The target is a four helix bundle protein from Clostridia.

Target sequence: MPKNYLIIYSEQLATDIALLCQNIKAPSNSIFQIQKSSSSVYANIREANYGQSKADMLSKFEIALKECSETEGWLQLLFNTNAIDEDTYKKHRNLCGRIRRMLISSCKTLKKDLIFN

Starting binder sequence: SREEIRRLKRELKAVERKYDALKKKYDRHALAVQRLEARQRAGDGGVAGAIARHKRAVASYSAQLIVALLERNAVLAQIFELEDELEDAESQ

Predicted complex (target, then binder):
């Protein structure tokens, strides 16, 4: 199998968010929630690779997709409240968007395969 | 670069064609299983080996389809990464 970019980008996202949170001033709930959601993206993509079935993979990708969308929402909130600047927002948003789009395609294909079997 | 993105878009088209070819083979074997199982239910006693063979092919093509889509997602991720780099450079 070639490189698993879902693993690579989700690990990068979790790492980047953890570092971002060390260096910004924001409400403690926002800091907690964005770290929780970004970590969950990575954890669920990893679990999809260790899954016992395509149904388990789909379940994990769907959770990761929801958590990825939630991470984008918290990034938007941090930007709208001036906790991060536009360049920082765009950098993290772009990474989230790439993970989300790959997960959307993966979940769509897995759903079709699971219906067939 | 925009040249690299265009090359990756050509690669994306090739992966999509590969997916289409695998899908046709998958559908052919899936239909064969469906038809052979109907024959077996109707009393044809000579089809069990063919059913097993086609079912193994279905499982194999299902796995290949997943791999092709993951490879396609990887190509898209590279395209998006380069596009984001261009966007960021234009912001300077």

All structures and outcomes here are computed, so each verdict rests on a prediction rather than an experiment.

The first variant changes aspartate 27 to asparagine in binder helix 1, where the aspartate has no stable contact with the target. It is a far better predicted binder than the starting design and becomes the reference. Asn27 only grazes target Asn117, but the pose shifts. Binder Tyr19 and Lys23 engage target Asp113 and binder Val67 meets target Pro2, while binder Ser62, Ile66 and Leu69 lose contacts. Removing a negative charge may let helix 1 settle against the target's C-terminal tail, which includes an aspartate of its own.

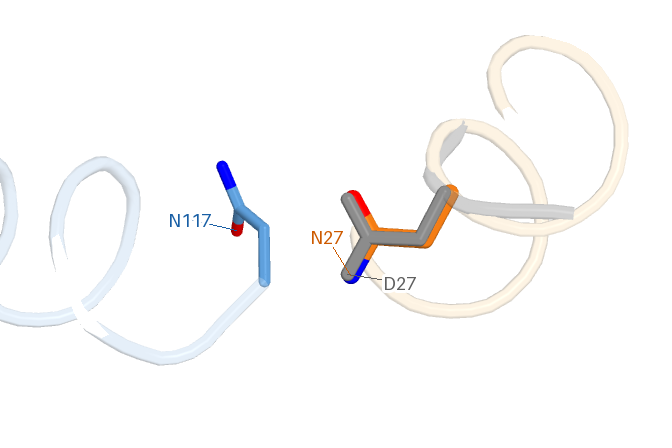
Aspartate 27 to asparagine near target Asn117, with the old binder laid onto the new pose, the old side chain gray, the new one orange and target residues blue. The close-ups each come from a single predicted structure, whose polar contacts are dashed; only those that persist from model to model count as bonds in the text.

In binder helix 2, glutamate 71 to tyrosine replaces a residue that rests against target Pro2. The predicted effect is negative. Tyrosine lies against the same proline, so the contacts do not explain the loss.

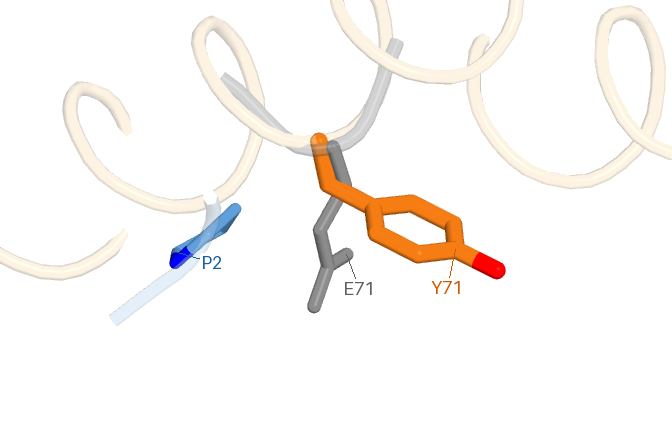
Glutamate 71 to tyrosine, with target Pro2.

Serine 62 to phenylalanine alters a helix 2 residue with no lasting target contact in the reference. This variant outperforms in silico and is adopted as the reference. The ring lies against target Gly51, Ser53 and Lys54, probably covering loop and helix surface that serine is too small to reach. Binder Lys23 gains a hydrogen bond to the backbone of target Lys112 and joins binder Tyr26 against target Leu114, although binder Tyr19 loses its bond to target Asp113.

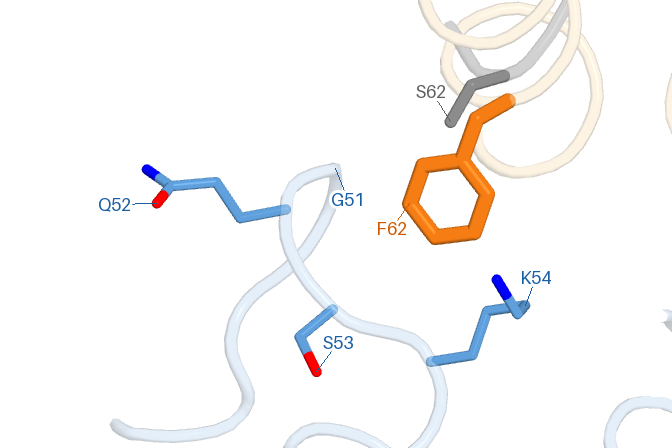
Serine 62 to phenylalanine, with target Gly51, Gln52, Ser53 and Lys54.

Tyrosine 19 to arginine replaces a helix 1 ring that leans on target Thr109. The result is inferior by the score. Arginine keeps that contact and adds a hydrogen bond to the threonine, but binder Lys23, Ala77 and Asp84 lose interactions with target Lys112, Met102 and Arg101, respectively. A flexible, charged chain may brace the pose less well than a ring.

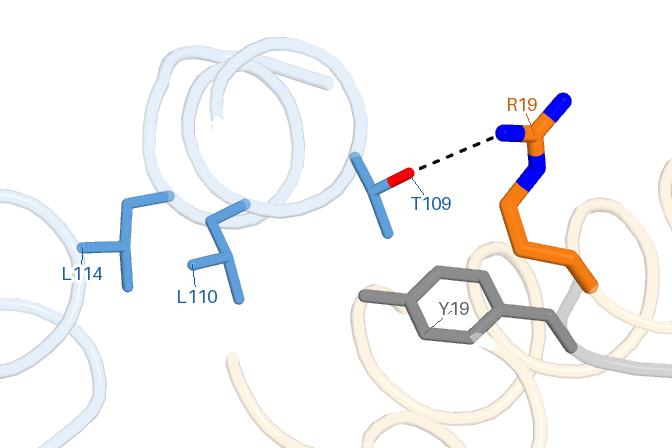
Tyrosine 19 to arginine, with target Thr109, Leu110 and Leu114.

Late in helix 2, aspartate 84 to tyrosine removes a carboxylate that touches target Asn94 and forms salt bridges with target Arg98 and Arg101. The predicted effect is neutral, and the reference stays. The ring spreads over target Asn94, Gly97 and Arg98, while binder Glu81 loses its hydrogen bond to target Tyr9. Broader packing plausibly compensates for the missing charge pairs.

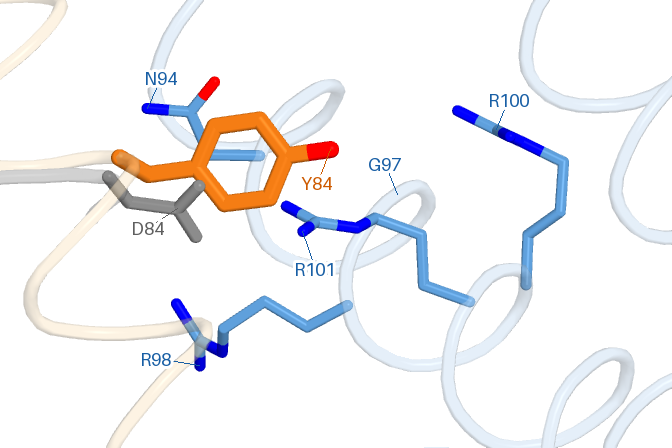
Aspartate 84 to tyrosine, with target Asn94, Gly97, Arg98, Arg100 and Arg101.

Leucine 70 to alanine shortens a helix 2 side chain that sits against target Pro2 and Asn4. The variant performs on a par with the reference in silico and is not kept. Alanine just brushes target Pro2 and Lys3, suggesting that the leucine's packing on this N-terminal loop contributes little.

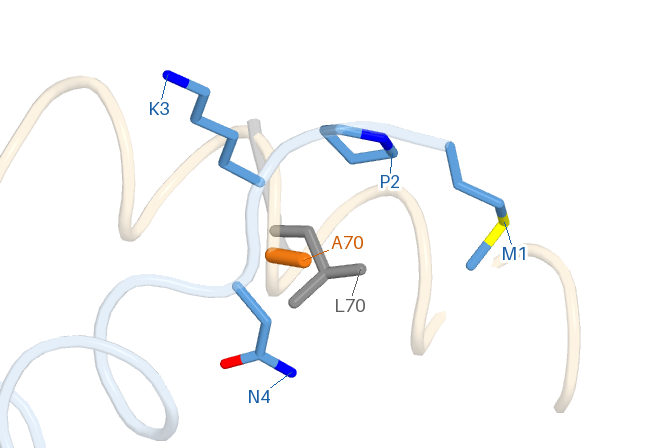
Leucine 70 to alanine, with target Met1, Pro2, Lys3 and Asn4.

Glutamate 81 to arginine reverses a helix 2 charge that pairs with target Arg98, packs against it and hydrogen-bonds to target Tyr9. Predicted binding is essentially unchanged, and the glutamate stays. Arginine retains only the packing on target Arg98, so the two polar interactions appear dispensable.

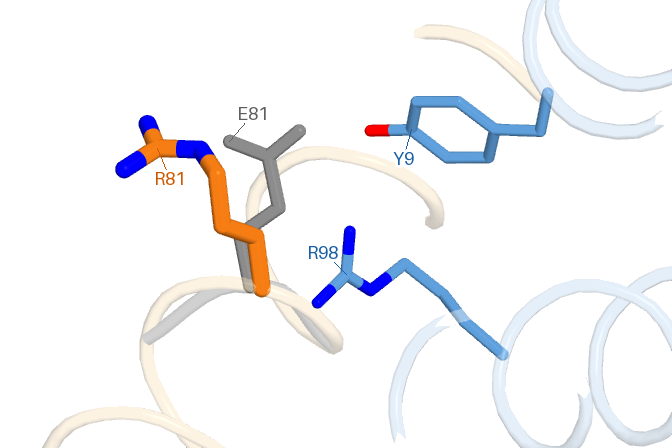
Glutamate 81 to arginine, with target Tyr9 and Arg98.

Isoleucine 66 to glutamine puts an amide in helix 2 where a branched hydrocarbon meets target Met57. This is a far poorer predicted binder. No reliable pose emerges, so the new contacts cannot be described. The likely cause is the loss of a hydrophobic anchor, since glutamine is costly to bury against methionine without hydrogen-bond partners.

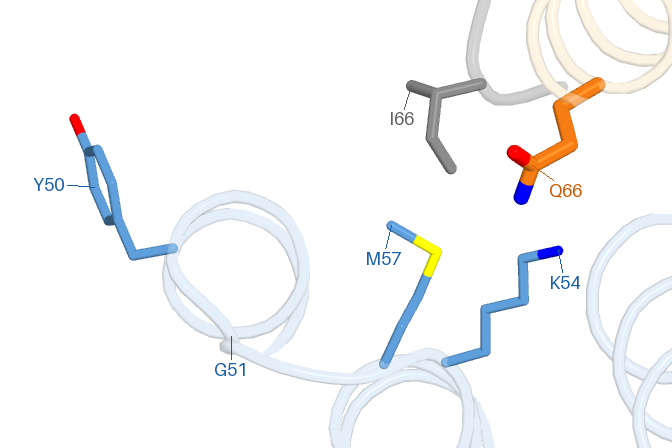
Isoleucine 66 to glutamine, with target Tyr50, Gly51, Lys54 and Met57.

Near the end of helix 2, aspartate 88 to serine replaces a residue hydrogen-bonded to target Asn94. The score does not separate it from the reference, which stands. Serine makes no persistent contact, and binder Asp84 also loses its packing on target Asn94. This edge of the interface seems to carry little weight.

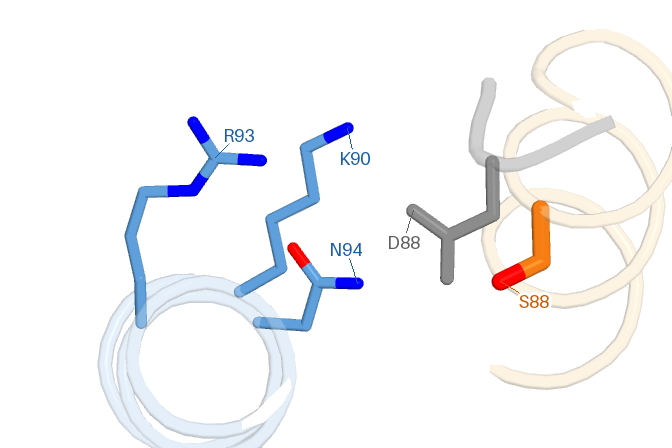
Aspartate 88 to serine, with target Lys90, Arg93 and Asn94.

Alanine 30 to tyrosine enlarges a helix 1 residue that nestles against target Ile115 and hydrogen-bonds through its backbone to target Asn117. The variant underperforms by a wide margin in silico. Tyrosine merely skims target Asn117, and binder Lys23 and Tyr26 lose their hold on target Leu114, along with the lysine's bond to target Lys112. The ring probably leaves too little room for the tail to lie along the helix.

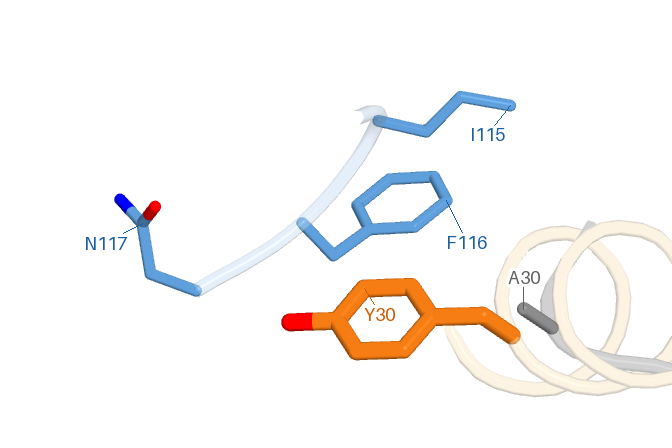
Alanine 30 to tyrosine, with target Ile115, Phe116 and Asn117.

Aspartate 84 to glutamine returns to the helix 2 residue that bridges target Arg98 and Arg101 and touches target Asn94. The predicted effect is strongly negative. Glutamine hardly reaches target Asn94 and Arg98, and binder Ala77 and Glu81 lose contacts, despite gains at binder Asp20 and Phe80. Taken with the tyrosine variant, this suggests that the position needs either a negative charge or broad packing, and glutamine supplies neither.

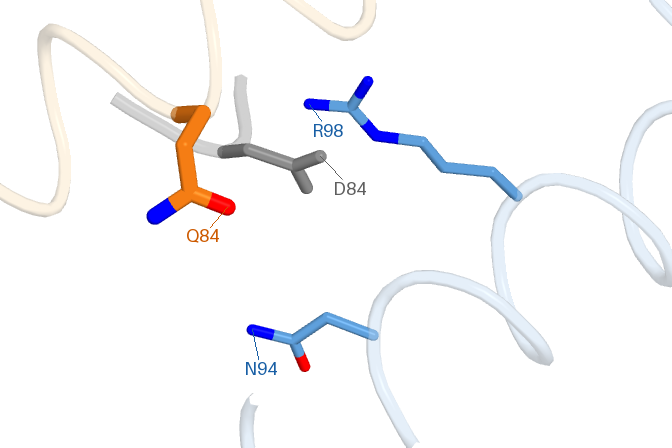
Aspartate 84 to glutamine, with target Asn94 and Arg98 and the old binder laid onto the new pose.

Glutamate 83 to glutamine neutralizes a helix 2 residue in marginal contact with target Arg101. The variant is a comparable predicted binder and is not carried forward. Glutamine stays equally peripheral, so the original charge probably adds little.

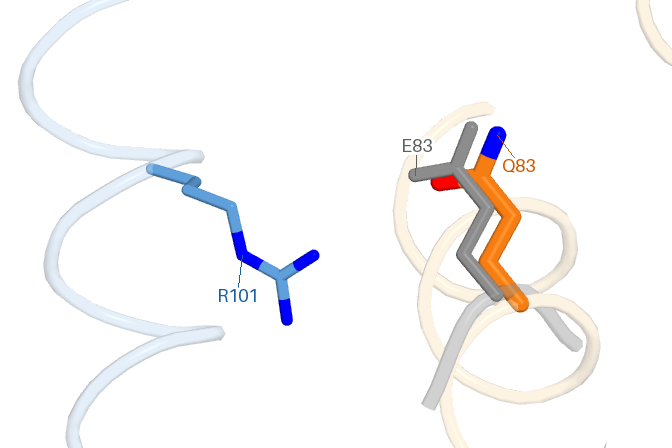
Glutamate 83 to glutamine, with target Arg101.

In helix 1, leucine 31 to threonine changes a residue that only grazes target Ile115. The predicted effect is negligible, leaving the reference in place. Threonine makes the same faint contact, consistent with a position at the rim. Binder Glu81 loses its salt bridge to target Arg98, again without evident cost.

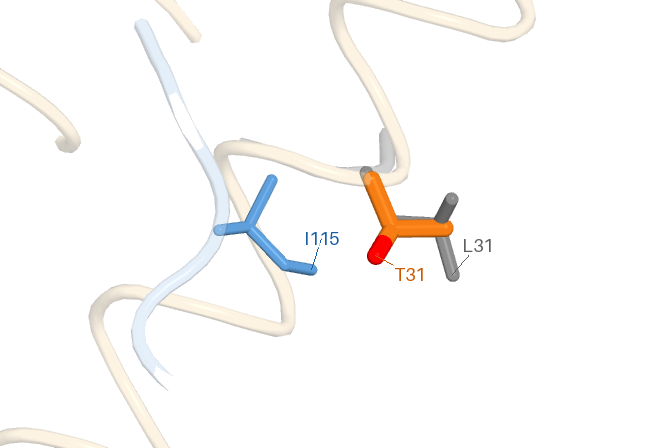
Leucine 31 to threonine, with target Ile115.

Alanine 30 to threonine revisits the helix 1 residue that contacts target Ile115 and bonds through its backbone to target Asn117. It is a poorer predicted binder. Threonine still meets target Ile115, but the backbone bond disappears, as does the salt bridge of binder Glu81. Even a small branch seems to crowd the tail, though less severely than tyrosine.

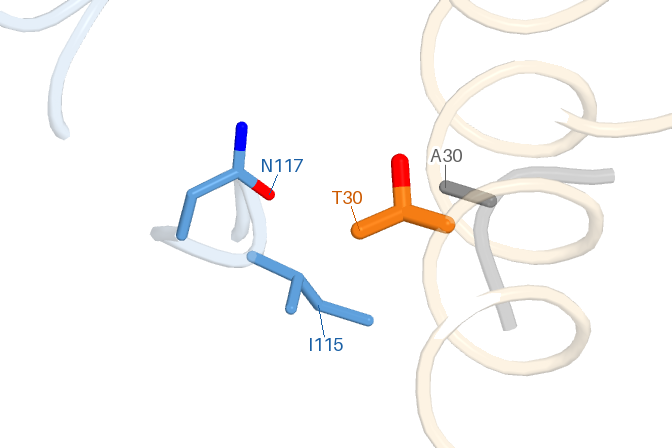
Alanine 30 to threonine, with target Ile115 and Asn117.

Aspartate 88 to leucine places a hydrophobic group at the helix 2 position that hydrogen-bonds to target Asn94. The variant ties with the reference in silico and is set aside. Leucine scarcely contacts that asparagine, while binder Glu81 gains packing on target Tyr9. As with serine, the hydrogen bond appears expendable.

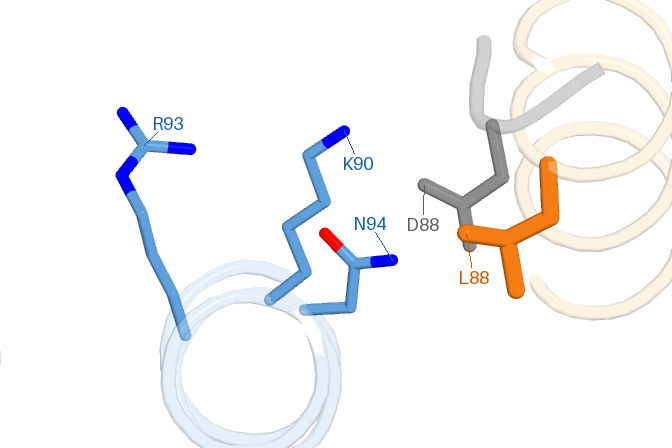
Aspartate 88 to leucine, with target Lys90, Arg93 and Asn94.

Leucine 70 to serine makes a polar residue of the helix 2 side chain lying on target Pro2 and Asn4. It is equivalent by the score, and leucine is retained. Serine lightly touches target Pro2, Lys3 and Asn4. Together with alanine, it suggests that neither bulk nor hydrophobicity is required here.

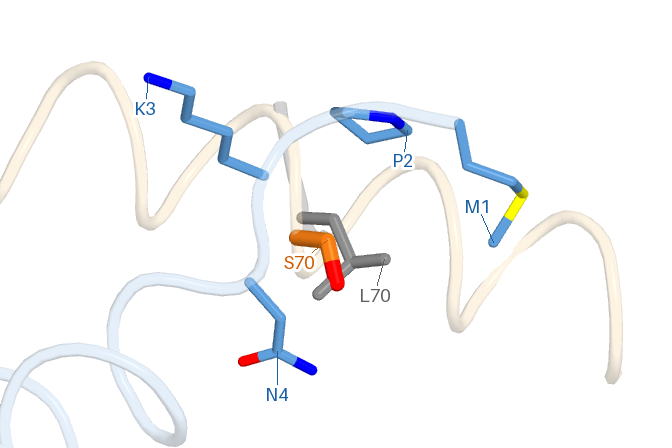
Leucine 70 to serine, with target Met1, Pro2, Lys3 and Asn4.

Alanine 77 to phenylalanine enlarges a helix 2 residue seated against target Tyr5, Tyr9 and Met102. The prediction shows no clear change, and the edit is dropped. The ring keeps target Tyr9 and Met102 but exchanges Tyr5 for Arg98, and binder Glu81 loses its salt bridge. The site apparently accommodates bulk by trading one contact for another.

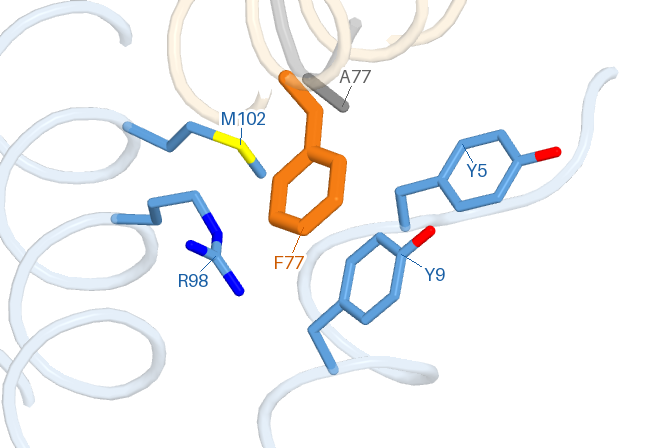
Alanine 77 to phenylalanine, with target Tyr5, Tyr9, Arg98 and Met102.

The best design carries two edits, aspartate 27 to asparagine and serine 62 to phenylalanine. It is far superior to the start by the score, and its interface is predicted with confidence.

Final binder sequence: SREEIRRLKRELKAVERKYDALKKKYNRHALAVQRLEARQRAGDGGVAGAIARHKRAVASYFAQLIVALLERNAVLAQIFELEDELEDAESQ

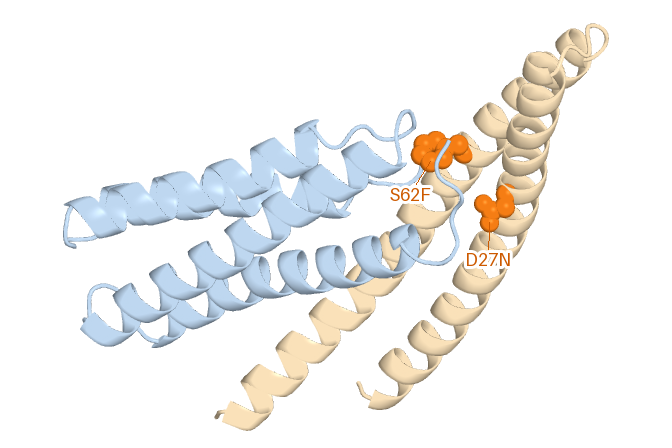
The whole final complex, with the target pale blue, the binder pale orange and the side chains that differ from the start as orange spheres.

The predictions favor a binder whose first helix lets the target's tail lie close. That means a neutral amide at binder position 27, which in the final model hydrogen-bonds to the backbone of target Asp113 and Ile115, a small alanine at position 30, and tyrosine rather than arginine at position 19. On the second helix, they favor an aromatic ring at 62 beside target Gly51 to Lys54, a hydrophobic residue at 66 against target Met57, and aspartate or a broadly packing tyrosine at 84 facing target Arg98. Binder positions 31, 70, 77, 81, 83 and 88 tolerate the substitutions tried. The choices predicted to weaken binding most are a negative charge at 27, a bulky ring at 30 and glutamine at 66 or 84, with smaller penalties for arginine at 19, threonine at 30 and tyrosine in place of glutamate at 71.